Engineer: The surface in question is a patch of strands and loops beside a helix end, on a helix-turn-helix transcriptional regulator from a Candidatus Bathyarchaeota archaeon. A nanobody covers it.

Target: MEENLKKEIVQHITKNLLDIQILRIINKQPTWGYQIKKQIEAMSGLKIRHGALYPLLQKLENKGLITSQKQQQGKRTRKMYTLTEKEKNT

Starting nanobody, numbered sequentially: QVQLVETGGGLVQPGGSLRLSCTASGFTDKYAAMTWYRQAPGKQRELVAVIAYDPSKTNYTDSVRGRFTISRDNTKNMVYLQMNSLKPEDTAVYYCNVIKNTSWGQGTQVTVSS

A model of the two together, with the target as the first chain:
Amino acid sequence: MEENLKKEIVQHITKNLLDIQILRIINKQPTWGYQIKKQIEAMSGLKIRHGALYPLLQKLENKGLITSQKQQQGKRTRKMYTLTEKEKNT
Amino acid sequence: QVQLVETGGGLVQPGGSLRLSCTASGFTDKYAAMTWYRQAPGKQRELVAVIAYDPSKTNYTDSVRGRFTISRDNTKNMVYLQMNSLKPEDTAVYYCNVIKNTSWGQGTQVTVSS
């Protein structure tokens, strides 16, 4: 199988499944944002940019599917994400 | 009104262990995740551990992973923090909370000193 075709198929699948994969990761356990990024990159073999991931996390939180807890460390902010009970009730 | 009571702090030597307990009451989302935070003098309060309503689903800040264990008893609305292999840098006031709650209990002091 051509290497370029395999990469294109993986990229397409990853983009169309990204929000599902985020929710699956957080469903296994409360998860730091940087851990979500690393796990998606490990599963897909593709680098996921900060600018691609964190807006999706914010969208999912705004929809009430996940919630976050901040940790401020100097000028850096980290977030731990958990699933909300909204999914349980629907 | 959420009420949070932390207990179990104390003075221990490096390498020692403590078990913190937290009783939470008055919150409306009984399925909420619960947390432990700590605050050392002159520092911001930092997240230590999170446990989902399902007690098997936990995570930790990196500095305590492998040494601290969060657990909960959903029938008693209690959360615990087992702290092993304590280090001087673990010295802080420890607070529990319920996710999204903005008020705090008094906390419990943990001091690790030789």

Analyst: Its CDRs and framework both meet that surface. Every structure and outcome here is a computational estimate, and none is measured.

Engineer: In CDR2, Val50 rests against target Pro30 and Met80, while Thr58 grazes target Gln29 and Pro30. Does Val50Trp/Thr58Gln outperform the start, our first reference?

Analyst: No, it is predicted to underperform. No reliable pose emerges; tryptophan may be too bulky for valine's space.

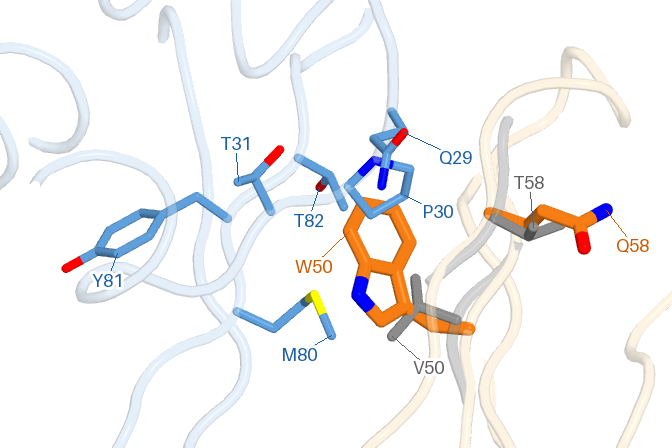
Val50Trp/Thr58Gln overlaid on the reference pose near target Pro30 and Met80, with old side chains gray, new ones orange and target residues blue. Here and below, any dashes link polar atoms that lie close in one sampled model; a bond that most other predictions lack is treated as absent in the text.

Engineer: CDR1's Tyr31 touches target Glu85. CDR2's Asn59 lies against target Pro30 and Met80, hydrogen-bonding to the target's Pro30 backbone and Gln35. Is Tyr31Val/Asn59Pro deleterious?

Analyst: Yes, in the prediction. Its placement is uncertain, but proline cannot donate asparagine's hydrogen bonds, which may contribute.

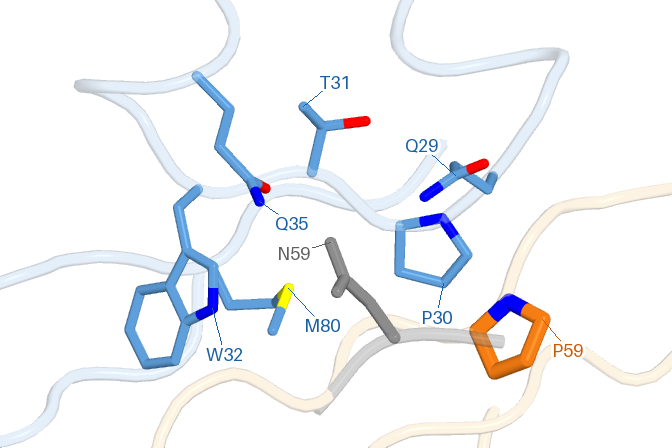
Asn59Pro overlaid on the reference pose near target Pro30, Gln35 and Met80.

Engineer: CDR3's Ile99 contacts target Gln69 and Thr82, and Thr58 is peripheral. Does Thr58Tyr/Ile99Pro make the binder less effective?

Analyst: No, it is modelled as more effective and becomes the reference. Tyr58 stays peripheral, Pro99 meets target Thr67, Ala33 reaches target Thr82, and Leu47 reaches target Gln71. Hydrogen bonds to target Trp32, Tyr34 and Gln35 disappear. Proline may stiffen CDR3 in a useful shape, though neither edit is isolated.

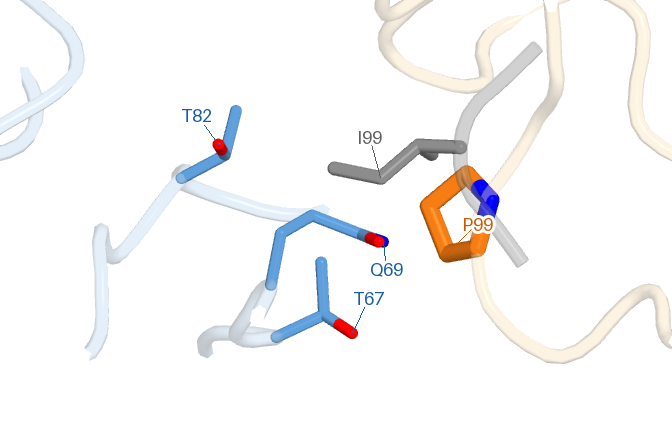
Ile99Pro beside target Thr67, Gln69 and Thr82.

Engineer: Asn59 still holds the target's Pro30 backbone, and CDR3's Val98 skims target Gln69. Does Asn59Phe/Val98Gly strengthen or weaken the complex?

Analyst: It greatly weakens the predicted complex, leaving no dependable pose. Phenylalanine cannot supply that hydrogen bond, and glycine may loosen CDR3.

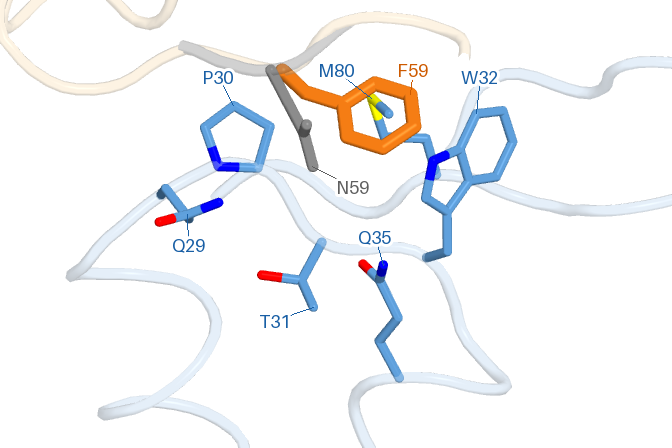
Asn59Phe overlaid on the reference pose near target Pro30 and Met80.

Engineer: Thr35Glu/Asn59Thr changes that same asparagine and a CDR1 residue brushing target Gln69. How would you classify it?

Analyst: As strongly affinity-reducing, by computation. The pose is unresolved, but threonine may be too short and branched to replace asparagine.

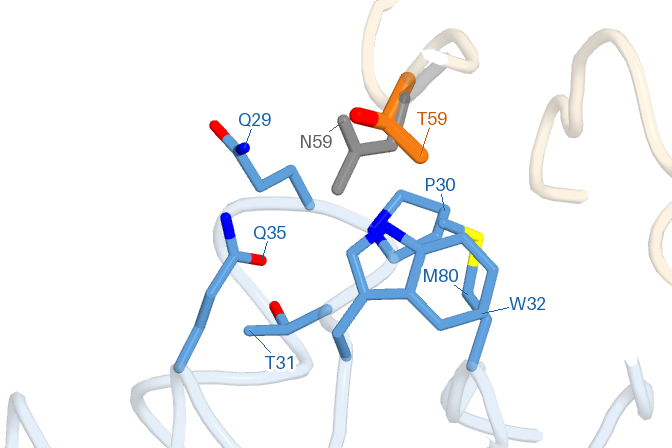
Asn59Thr beside target Pro30 and Met80.

Engineer: In CDR2, Ala52 grazes target Pro30 and Thr82. Lys57 lies along target Asn27 and Lys28, hydrogen-bonding to the former's backbone and side chain. Does Ala52Trp/Lys57His outperform the reference?

Analyst: No, it is predicted to fall far short, with no trustworthy pose. Tryptophan may crowd the interface, and histidine lacks lysine's reach.

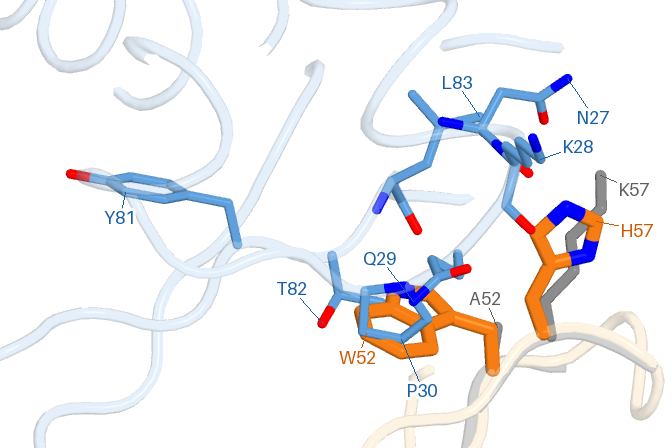
Ala52Trp/Lys57His overlaid on the reference pose near target Asn27, Pro30 and Thr82.

Engineer: Tyr31 leans on target Glu85, and Tyr58 skims target Gln29 and Pro30. Is Tyr31Lys/Tyr58Thr deleterious?

Analyst: No, it is computed to be advantageous and becomes the reference. Both positions keep their partners, while Lys57 retains only its backbone bond to target Asn27. Lys31's positive charge plausibly suits the glutamate, although no salt bridge appears and the edits cannot be separated.

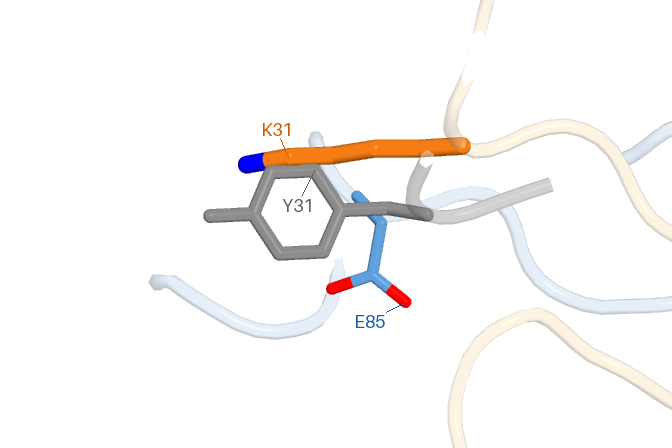
Tyr31Lys beside target Glu85.

Engineer: Asn59 sits on target Pro30 and Met80, and Pro99 on target Thr67. Does Asn59Leu/Pro99Ser make the binder less effective?

Analyst: Yes, far less in the prediction, and the mutant cannot be placed reliably. Leucine has roughly asparagine's size without its polarity, and serine may relax CDR3.

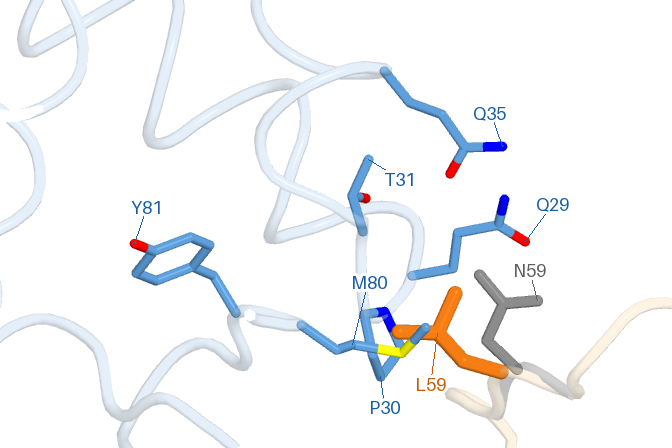
Asn59Leu overlaid on the reference pose near target Pro30 and Met80.

Engineer: Lys31 contacts target Glu85, and Ala52 just reaches target Thr82. Does Lys31Tyr/Ala52Gly strengthen or weaken the complex?

Analyst: It weakens the modelled complex. Tyr31 keeps the glutamate contact and Tyr53 gains target Lys88, but Gly52 has no steady partner. Losing either the charge or the methyl group could matter.

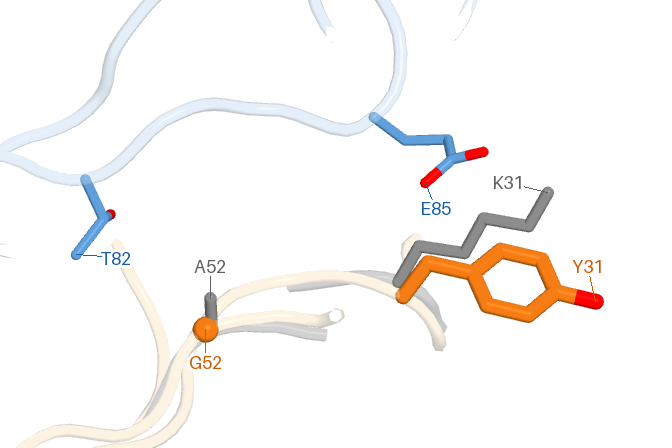
Lys31Tyr/Ala52Gly beside target Thr82 and Glu85.

Engineer: CDR2's Asp54 brushes target Glu85 and Lys88, and Lys57 bonds to the target's Asn27 backbone. How does Asp54Met/Lys57Tyr classify?

Analyst: It is expected to be strongly affinity-reducing. There is no credible pose, though tyrosine may be unable to reproduce lysine's bond.

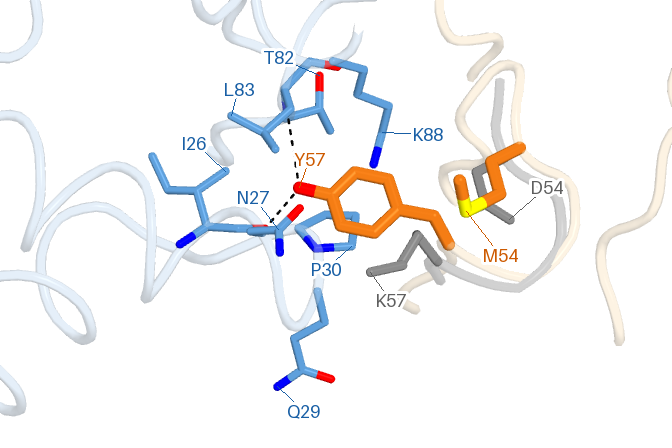
Asp54Met/Lys57Tyr beside target Asn27 and Lys88.

Engineer: CDR2's Tyr53 rests on target Glu85, while Thr58 grazes target Gln29 and Pro30. Does Tyr53Thr/Thr58Ile outperform the reference?

Analyst: No, it is predicted to underperform. Both replacements keep the same partners, so the contacts do not explain the drop.

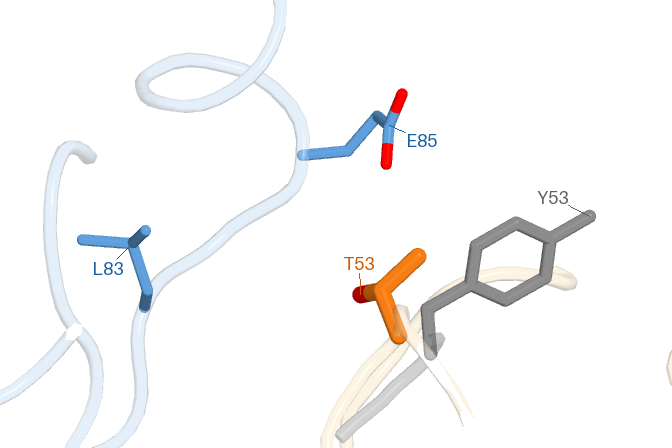
Tyr53Thr beside target Leu83 and Glu85.

Engineer: CDR1's Ala33 touches target Thr82, and Thr58 remains at the edge. Is Ala33Pro/Thr58Tyr deleterious?

Analyst: No, it is modelled as advantageous and becomes the reference. Pro33 spans target Thr67 and Thr82, while Tyr58 makes only glancing contact. The proline ring may fit against both threonines, though tyrosine could contribute too.

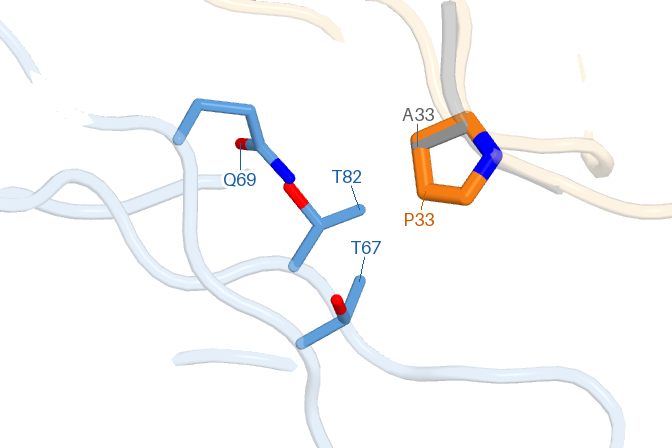
Ala33Pro beside target Thr67 and Thr82.

Engineer: Lys57Gly/Tyr58Thr removes the side chain bonded to target Asn27 and shrinks its peripheral neighbour. Is the binder less effective?

Analyst: Yes, far less, by prediction. Gly57 merely skims target Lys28, Gln29 and Pro30, and Thr58 stays marginal. The lost hydrogen bond is the likelier cause, since Tyr58Thr also occurs in an improved mutant.

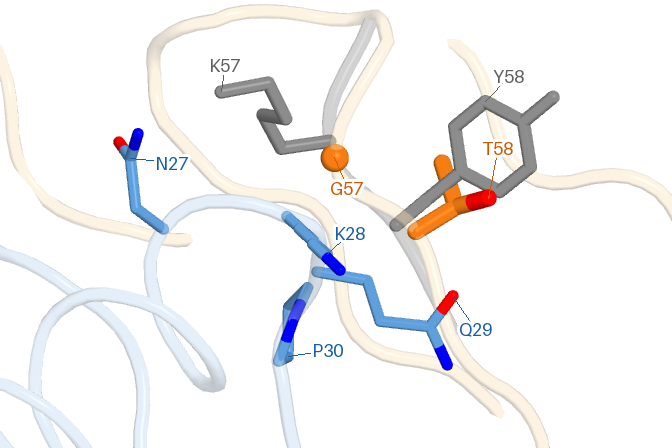
Lys57Gly/Tyr58Thr beside target Asn27 through Pro30.

Engineer: In CDR3, Pro99 meets target Thr67, and Thr102 has no stable contact. Does Pro99Phe/Thr102Lys strengthen or weaken the complex?

Analyst: It weakens the computed complex. Phe99 covers target Thr67, Ser68, Gln69 and Thr82, while Lys102 stays free. Other gains include a salt bridge from Lys100 to target Glu61, but Leu47 and Asn59 both lose target Met80. The larger ring may shift the binder off that hydrophobic contact.

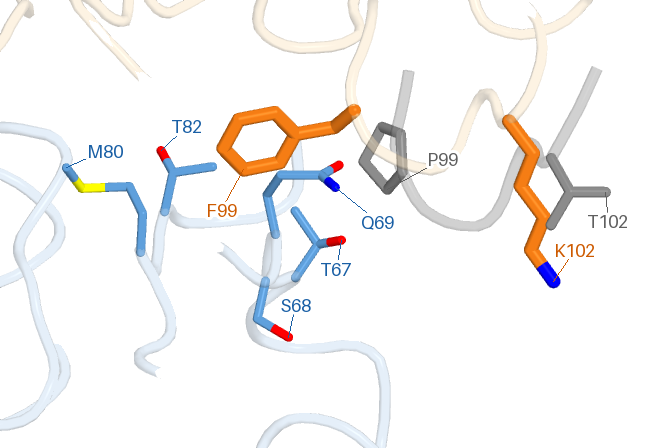
Pro99Phe/Thr102Lys with target Thr67, Gln69 and Met80.

Engineer: Tyr53 contacts target Glu85, and Asn59 contacts target Pro30 and Met80. How would you classify Tyr53Arg/Asn59Ser?

Analyst: As strongly affinity-reducing in the model. Yet Ser59 preserves asparagine's contacts, including the backbone bond, and salt bridges join Arg53 to target Glu85 and Lys100 to target Glu61. Lys31 loses target Glu85 and Pro33 loses target Thr67, which may explain only part of the fall.

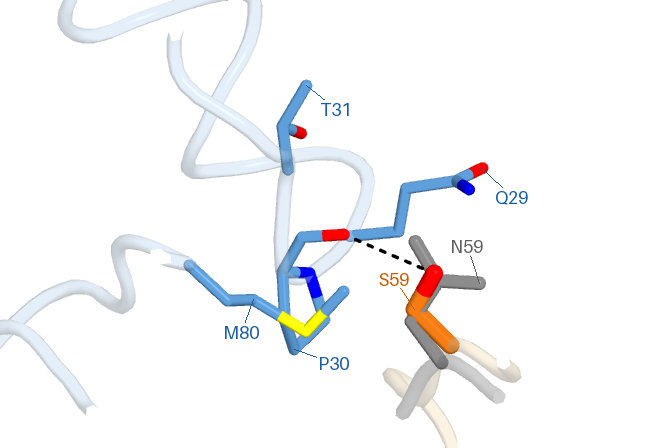
Asn59Ser beside target Pro30 and Met80.

Engineer: Starting from those same contacts, does Tyr53Ile/Asn59Glu outperform the reference?

Analyst: No, it is predicted to do far worse. Ile53 touches target Thr84 and Glu85, and Leu47 adds target Gln69. Glu59 keeps the packing but loses the hydrogen bond, probably because a carboxylate cannot donate to a backbone carbonyl.

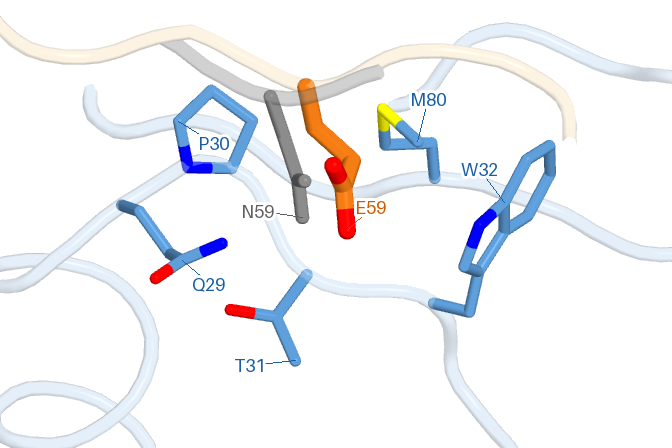
Asn59Glu beside target Pro30 and Met80.

Engineer: Pro33 bridges target Thr67 and Thr82, and Ala52 grazes the latter. Is Pro33Ala/Ala52Gly deleterious?

Analyst: Yes, severely so in the prediction. Ala33 loses target Thr67, while Gly52 still brushes target Thr82. Both edits may also make their loops more flexible.

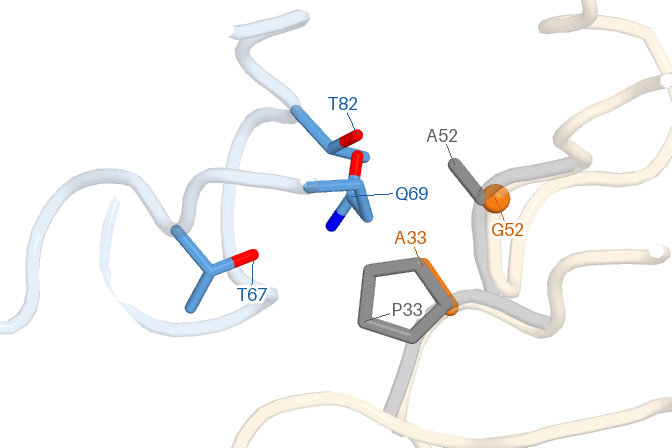
Pro33Ala/Ala52Gly beside target Thr67 and Thr82.

Engineer: Which design is best overall?

Analyst: The one carrying Tyr31Lys/Ala33Pro/Thr58Tyr/Ile99Pro. It is predicted to be far better than the start, with moderate confidence in its interface.

Final sequence: QVQLVETGGGLVQPGGSLRLSCTASGFTDKKAPMTWYRQAPGKQRELVAVIAYDPSKYNYTDSVRGRFTISRDNTKNMVYLQMNSLKPEDTAVYYCNVPKNTSWGQGTQVTVSS

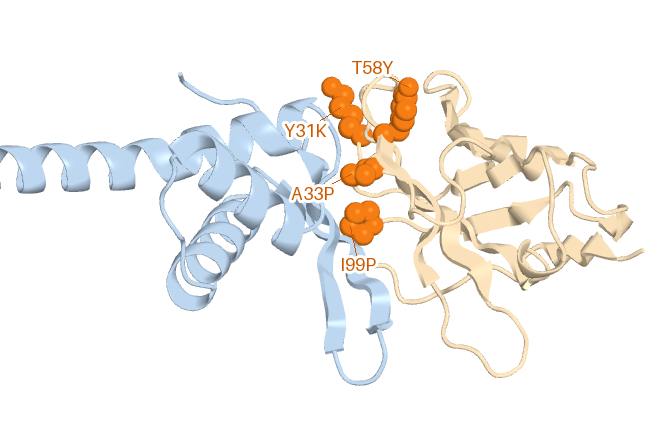
The final complex, with the target pale blue, the binder pale orange and side chains that differ from the start as orange spheres.

Engineer: What does this target want from a binder?

Analyst: The predictions favor hydrogen-bond donors facing its backbone: Lys57 for target Asn27 and Asn59 for target Pro30. Hydrophobic Leu47 and Val50 share target Met80 and cover target Trp32 and Pro30 respectively, while framework Gln44 bonds to the target's Gly74 backbone. Compact prolines at binder positions 33 and 99 suit the strand surface around target Thr67, and Lys31 and Tyr53 sit against target Glu85.

They disfavor replacing Lys57 or Asn59, putting tryptophan at binder positions 50 or 52, reducing Ala52 to glycine, and trading target Met80 for extra contacts elsewhere. Because the edits come in pairs, each single-position preference remains an inference.